# Side-chain changes in a nanobody against a bacterial histidine kinase

A leucine at the very tip of the target chain, just past two aspartates, gives a hydrophobic tail to an otherwise mostly helical site. The target is a histidine kinase from Enterobacteriaceae, possibly a single domain of it, and the binder is a 121-residue nanobody. All structures and binding outcomes here are computed, and none comes from an experiment.

Target sequence: MHSATSEEQLNEYFGQSAQTFEAERLFIHELSASLRSNQIEVTNKNLILAVIRLLETEEDVVKLDVYRSALERIVQQTPDDL

Starting nanobody: QVQLVESGGGLVQPGGSLRLSCAASGIDIRLALVGWYRQAPGKQRELVARSIHDSLIKYADSVKGRFTISRDNDKSTVYLQMNSLKPEDTAVYYCNIKDYSDYYSGPKNSWGQGTQVTVSS

In silico complex, binder last:
């Protein structure tokens, strides 16, 4: 336990971030598997398109947050954004 | 087939405002990465703002809090509201749309011809 910040408070901050990261990672993993099962090459471009299509039809705020976070990560990792 | 027409540029004093528009035809911008880039003389073209599906918006650090990208999907139009303009914002501003609608080809990247923004006292 840090003297200035409670261990519970620190765990809450990093726990929420870790949970978000795990949800994004699992989503990207499942999305990649779905693309492969449909014989679509798993590339950042194809992942971006797949996520955009999901954003068009999804209404669940929690799922939308995961999709948006995953999309941000993929776009940041895509070298040809120009 | 895709055509982008920018408008709204001009000469403005420091601290002033301009609103750029980019009318897109031949493309469904709901599925596209839309953005504004700028290029000052002798410099590389740089990202100013981009938006994916209304839900993810990114700004260059130099324009955060001053510029706002938006879109009207029904009118197929992308906007850039520029407030608190500075001389260093002087550049040709380009609308860019990357169409990700096809798994079997690369994104189709379209650029406008640009609109000049000049900020001068």
């Amino acid at each position: 336990m840090h003297s200035a910040t409670s261990e519970e408070q620190l765990n809450e901050y990093f726990g929420q971030s870790a949970q978000t990261f795990e949800a994004e990672r699992l989503f990207i993993h499942e999305l990649s598997a779905s693309l492969r099962s449909n014989q679509i090459e798993v590339t950042n471009k194809n992942l971006i398109l797949a996520v955009i299509r999901l954003l068009e039809t999804e209404e669940d705020v929690v799922k939308l947050d995961v999709y948006r976070s995953a999309l941000e990560r993929i776009v940041q990792q895509t070298p040809d954004d120009l | 087939q895709v055509q982008l027409v920018e408008s709204g540029g001009g000469l403005v004093q420091p601290g002033g405002s301009l609103r750029l528009s980019c009318a897109a035809s031949g493309i469904d911008i709901r599925l596209a990465l839309v953005g504004w880039y700028r290029q000052a003389p002798g410099k590389q073209r740089e990202l100013v703002a981009r938006s994916i599906h209304d839900s993810l918006i990114k700004y260059a650090d130099s324009v955060k809090g001053r510029f706002t990208i938006s879109r009207d999907n029904d009118k197929s139009t992308v906007y850039l509201q520029m407030n608190s303009l500075k001389p260093e914002d002087t550049a040709v501003y380009y609308c860019n749309i990357k169409d990700y609608s096809d798994y079997y080809s690369g994104p189709k990247n379209s650029w406008g011809q640009g609109t000049q923004v000049t900020v001068s006292s």

Numbering runs sequentially along each chain and follows no antibody scheme. Each round modifies the baseline, the best design so far. The first baseline is the starting nanobody, which cannot be placed reliably on the target.

## Round 1: H53->L

H53->L in CDR2 is disfavored by the calculation. Neither the histidine nor the leucine version docks convincingly, so contacts cannot explain the result.

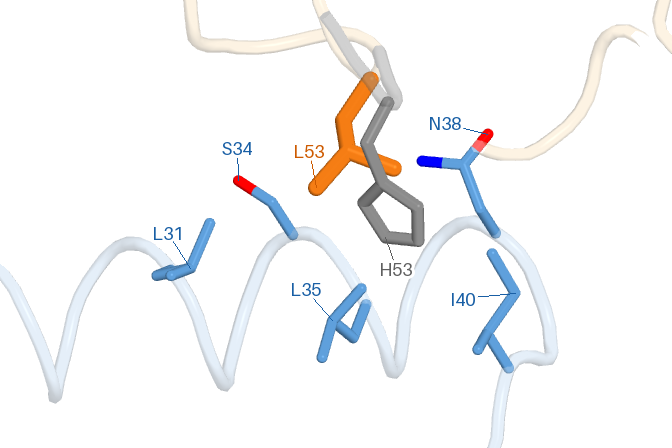
H53->L near target L31, L35 and N38, with the old binder laid onto the new pose, the old side chain gray, the new one orange and target residues blue. Each close-up shows one of several predicted models, with close polar atoms joined by dashes; the description keeps to bonds found in a majority of the models.

## Round 2: L31->F + S55->W + S105->Y

L31->F + S55->W + S105->Y is predicted to diminish binding. Adding an aromatic residue to each CDR leaves the placement uncertain, and the set is dropped.

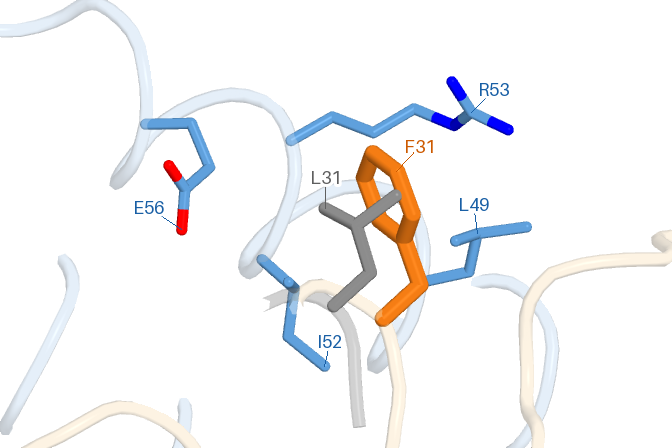
L31->F with target L49, I52, R53 and E56.

## Round 3: S101->R

S101->R in CDR3 is expected to hurt. The long, positive side chain yields no dependable complex to interpret, and serine stays.

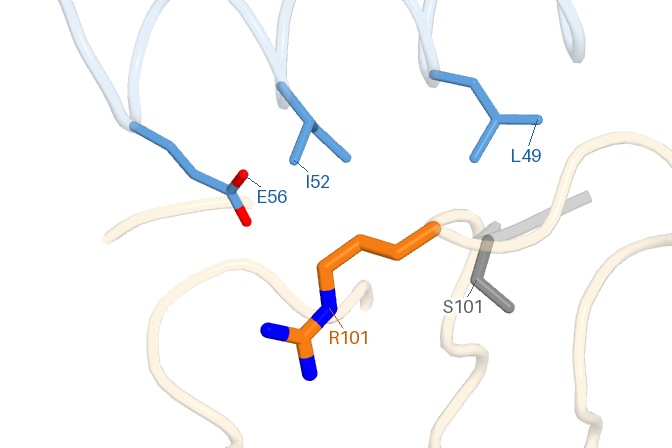
S101->R with target L49, I52 and E56.

## Round 4: R50->Y

With R50->Y in CDR2, predicted binding is improved. The nanobody now takes a defined position, with its Y50 against target V75. An uncharged ring plausibly suits this hydrophobic spot better than arginine does. The variant becomes the baseline.

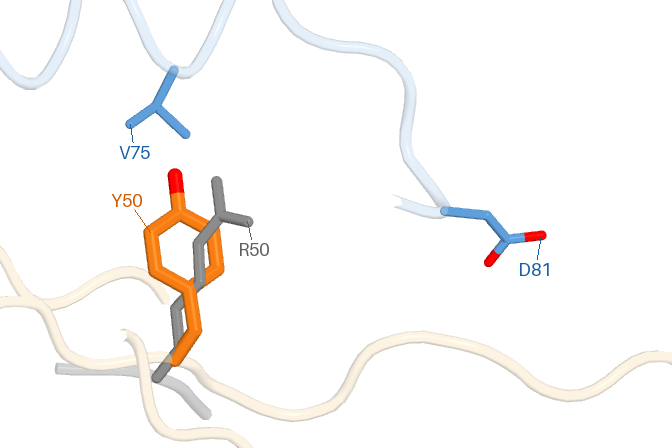
R50->Y with target V75 and D81.

## Round 5: I52->V

I52->V in CDR2 leaves predicted binding essentially unchanged. Although one carbon smaller, valine meets target I52 and L71 as isoleucine does. The baseline keeps isoleucine.

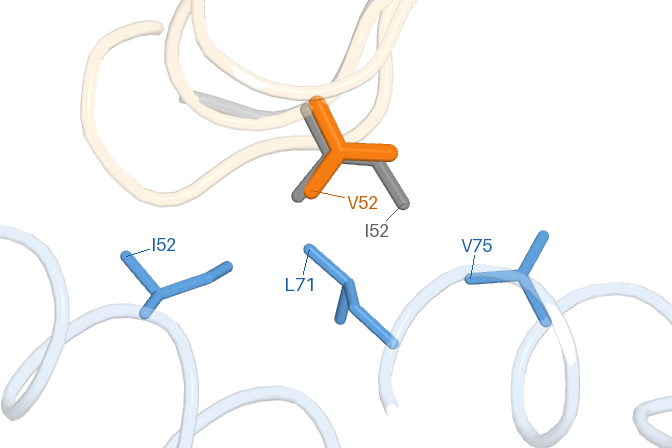
Binder I52->V with target I52, L71 and V75.

## Round 6: D54->R

D54->R in CDR2 is computed to be about neutral. Neither side chain engages the target consistently, which may be why reversing the charge matters little. Binder K58 gains contact with target E72, while binder H53 leaves target I52. The change is not adopted.

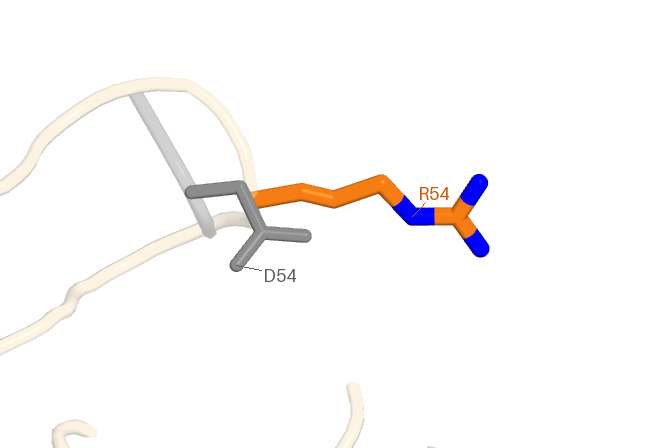
D54->R, with no target residue near enough to draw.

## Round 7: S55->N

S55->N in CDR2 is strongly disfavored by the calculation. Serine only grazes target L55 and R68, yet with asparagine the nanobody has no reliable placement. Those light contacts do not explain so large a loss, and serine stays.

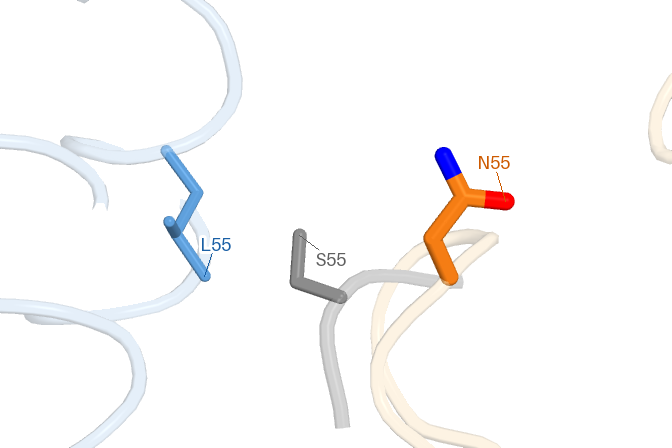
S55->N near target L55, with the variant laid onto the earlier pose.

## Round 8: Y100->P

Predicted binding is sharply reduced by Y100->P in CDR3. Tyrosine rests against target K45 and I48, whereas the proline variant has no well-defined complex and is discarded. Proline removes the aromatic ring and restricts the backbone, and either effect could unsettle the loop.

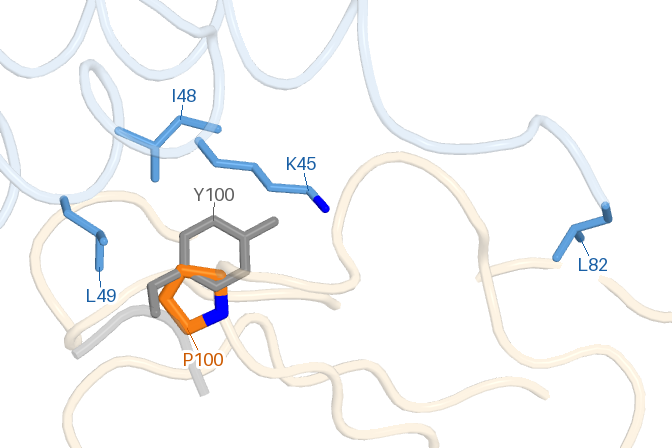
Y100->P with target K45, I48, L49 and L82.

## Round 9: Y103->L

Y103->L in CDR3 is computed to be highly unfavorable. Tyrosine nestles among target L35, I40, N46, L49 and A50, with a backbone hydrogen bond to N46. With leucine the docking becomes uncertain, suggesting that a smaller, branched side chain cannot fill this pocket. Tyrosine is retained.

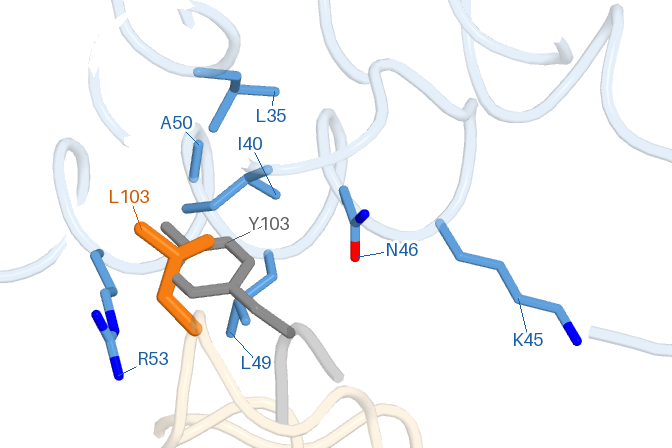
Y103->L with target L35, I40, N46, L49 and A50.

## Round 10: I52->V + S101->T + D102->K

I52->V + S101->T + D102->K is expected to hurt greatly. In the baseline, binder I52 touches target I52 and L71, while binder S101 and D102 make backbone hydrogen bonds to target R53 and K45, respectively. The variant cannot be placed with confidence and is dropped. Valine alone is tolerated, so suspicion falls on the CDR3 pair. A lysine near target K45 could be repelled, but that change is not isolated.

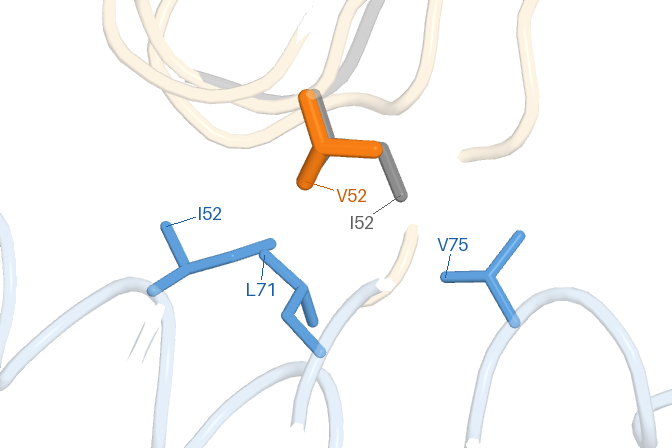
Binder I52->V with target I52, L71 and V75.

## Round 11: L33->F + D54->R + L56->W

Predicted binding is roughly unchanged by L33->F + D54->R + L56->W. Binder positions 33 and 54 previously had no stable contacts. Now F33 reaches target I48, I52 and L82, and R54 forms a salt bridge with target E56. Binder L56 lies against target L71 and E72, while W56 keeps L71, adds V75 and hydrogen-bonds to E72. Binder L31 also gains target R53.

Losses in CDR3 may offset these gains: Y100 leaves target I48, and D102 and P107 release target K45. The baseline stands.

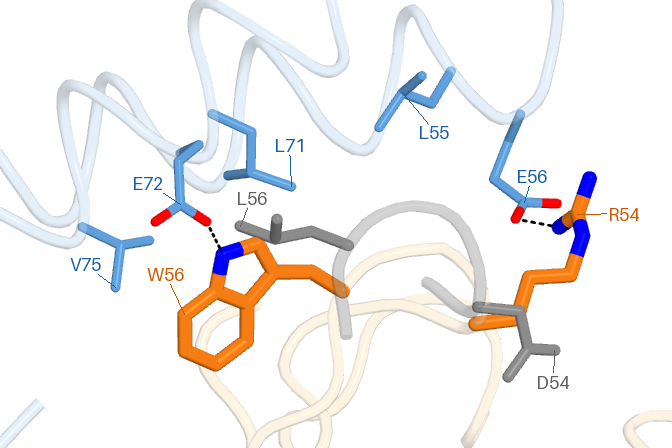
L56->W and D54->R with target L55, E56, L71, E72 and V75.

## Round 12: L33->F + L56->W

L33->F + L56->W is predicted to diminish binding severely. No trustworthy pose remains to replace the contacts of binder L56 with target L71 and E72, and the pair is rejected. Only D54->R separates this variant from round 11, so arginine appears to compensate for the bulky pair, perhaps through its salt bridge to target E56.

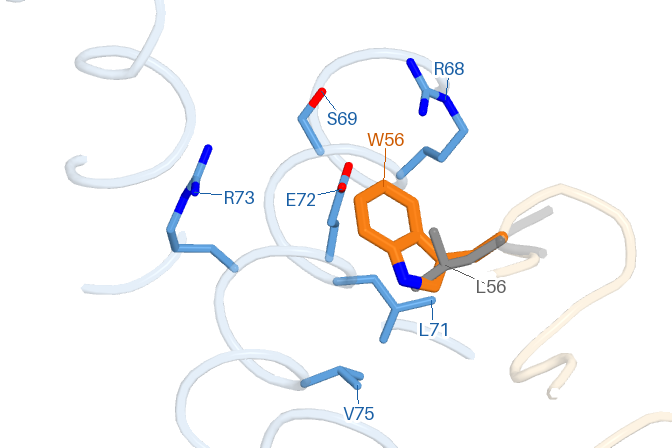
L56->W near target R68, L71, E72 and V75, with the variant laid onto the earlier pose.

## Round 13: D54->R + S101->Q

D54->R + S101->Q is predicted to boost binding greatly. Binder position 54 still has no lasting partner, and Q101 trades serine's backbone hydrogen bond to target R53 for glancing contact with target L49 and R53. Elsewhere, binder L31 settles against target I52 and E56, and binder Y100 gains a backbone hydrogen bond to target K45.

Since D54->R alone is neutral, glutamine makes the difference in this background, possibly by shifting how the loops sit. Both changes enter the baseline.

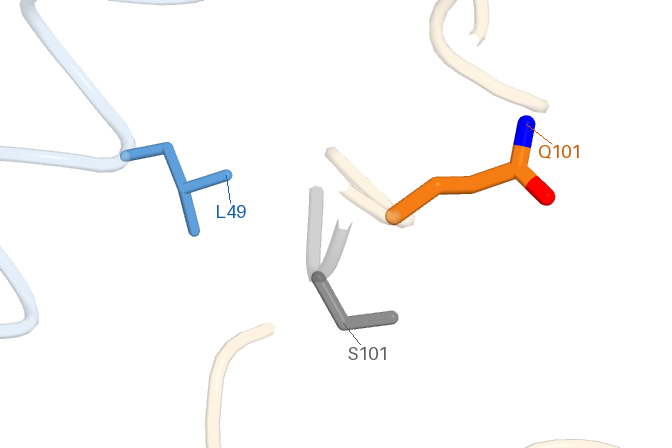
S101->Q with target L49.

## Round 14: K108->G

The calculation heavily disfavors K108->G in CDR3. Lysine makes no persistent target contact, so the interface does not explain why the docking becomes unreliable. Glycine may make the loop too flexible. Lysine stays.

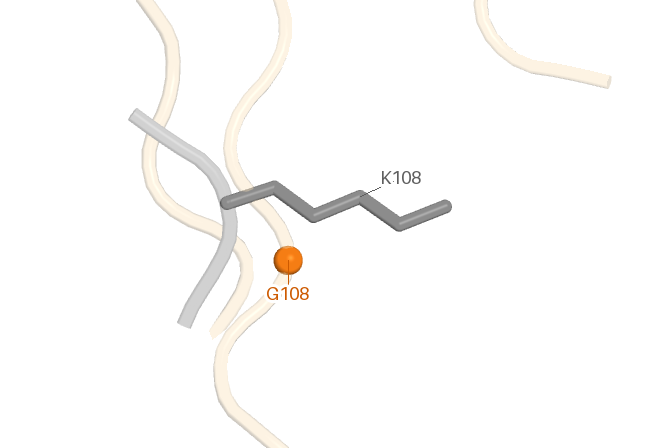
K108->G, with no target residue near enough to draw.

## Round 15: S55->Q

S55->Q is expected to make little difference. Serine touches target L55 in this baseline, while the longer glutamine reaches target L64 and R68 and hydrogen-bonds to R68. The bond may only repay the cost of shedding water, and the change is not kept.

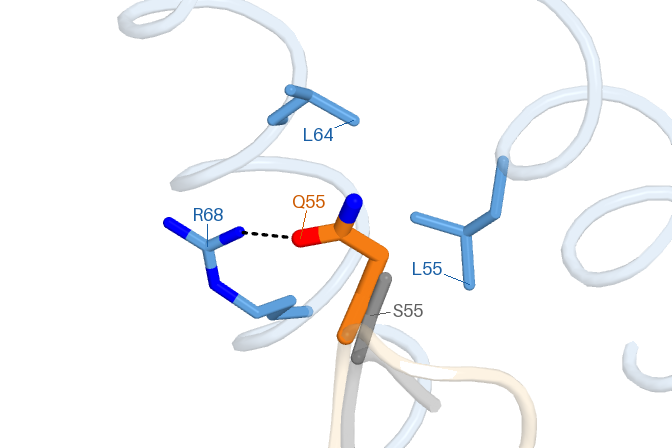
S55->Q with target L55, L64 and R68.

## Round 16: Y50->L + K58->T + P107->V

Y50->L + K58->T + P107->V is favored by the calculation. Binder L50 only brushes target V75, where tyrosine made fuller contact, and T58 exchanges a salt bridge with target E72 for a light touch. Binder V107 meets target K45 as proline did.

Binder R54 gains a salt bridge to target E56, while binder H53 loses its packing there and binder I52 and Y100 leave target I52. These mixed shifts do not clearly explain the gain, and no single change can be credited. All three are carried forward.

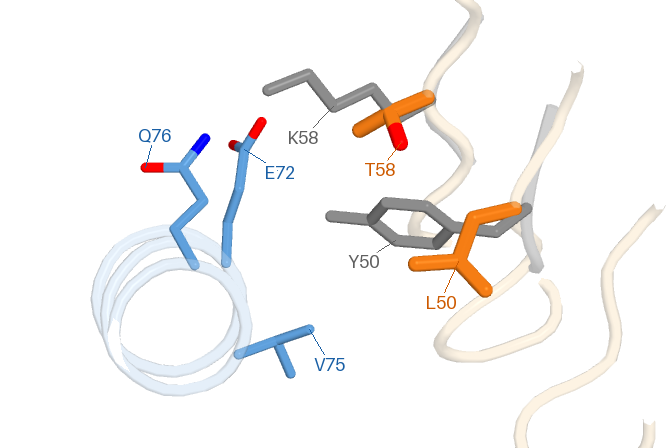
K58->T and Y50->L with target E72, V75 and Q76.

## Round 17: S55->D

With S55->D, predicted binding stays about level. Serine skims target R68, whereas aspartate lies against it and forms a salt bridge. Competition from water may cancel the benefit of pairing the charges. Serine is retained.

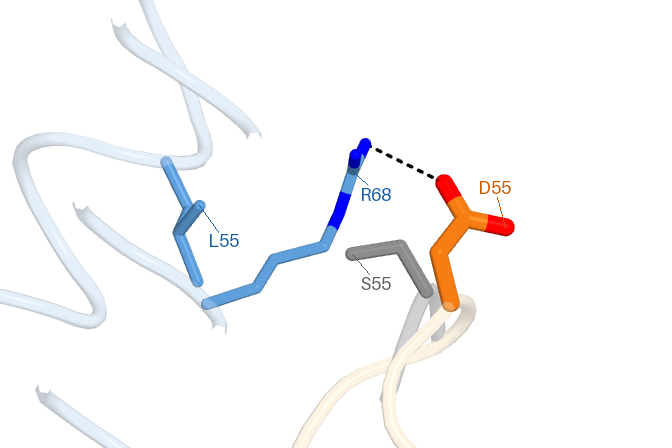
S55->D with target L55 and R68.

## Round 18: Y100->V

Y100->V is computed to be unfavorable. Valine still touches target K45 and L49, but loses I48 and the backbone hydrogen bond to K45. Binder K98 and V107 pick up target L82, while binder L31 leaves target E56. Tyrosine stays, its reach apparently better suited to this helix face.

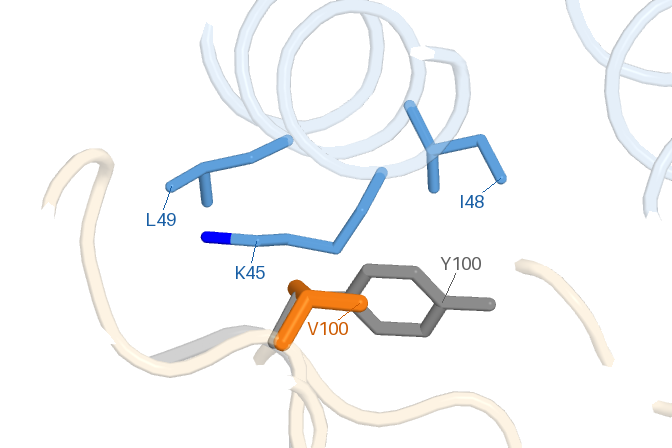
Y100->V with target K45, I48 and L49.

## Round 19: S55->N + L56->Y + D102->N

Predicted binding is reduced by S55->N + L56->Y + D102->N. Binder N55 loses serine's faint contact with target R68, and Y56 keeps R68 but gives up target L71 and E72. Binder N102 preserves the backbone hydrogen bond to target K45. Lost packing may contribute, as may the asparagine disfavored in round 7, but the effects cannot be separated. The set is dropped.

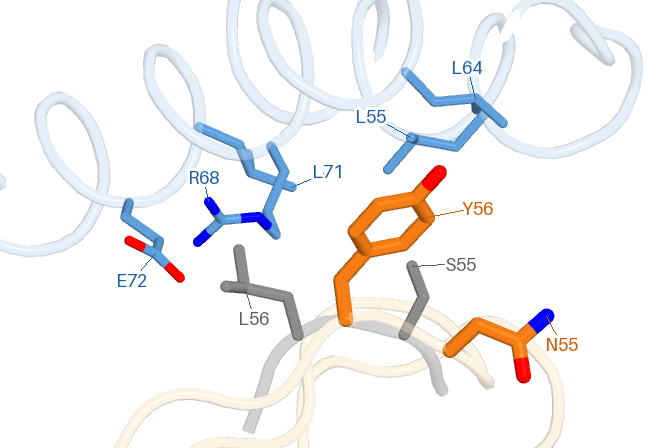
L56->Y and S55->N with target L55, L64, R68, L71 and E72.

## The resulting design and the target's preferences

The best design comes from round 16 and carries R50->L + D54->R + K58->T + S101->Q + P107->V relative to the start. Its predicted binding is greatly improved, and its interface is modelled with moderate confidence.

Final nanobody: QVQLVESGGGLVQPGGSLRLSCAASGIDIRLALVGWYRQAPGKQRELVALSIHRSLITYADSVKGRFTISRDNDKSTVYLQMNSLKPEDTAVYYCNIKDYQDYYSGVKNSWGQGTQVTVSS

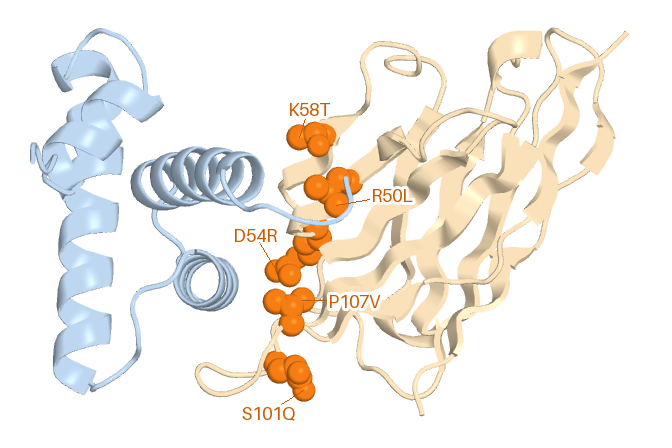
The final complex, with the target pale blue, the binder pale orange and side chains that differ from the start as orange spheres.

The predictions favor a binder anchored by two CDR3 tyrosines. Y103 fills the pocket around target L35, I40, L49 and A50, and Y100 covers target K45, I48 and L49, supported by backbone hydrogen bonds to target K45 and N46. Aliphatic side chains at binder positions 31, 33, 52 and 56 cover target I52, L71 and V75, while framework Y37 meets the target's terminal L82. Binder R30, H53 and R54 give target E56 positive charge and hydrogen-bond donors.

The calculations also prefer an uncharged, hydrophobic residue at binder position 50 and, alongside R54, glutamine at 101. They disfavor smaller replacements for either anchoring tyrosine, asparagine at 55, glycine at 108, and paired aromatics at 33 and 56 without R54. Extra polar bonds from binder position 55 to target R68 bring no predicted benefit.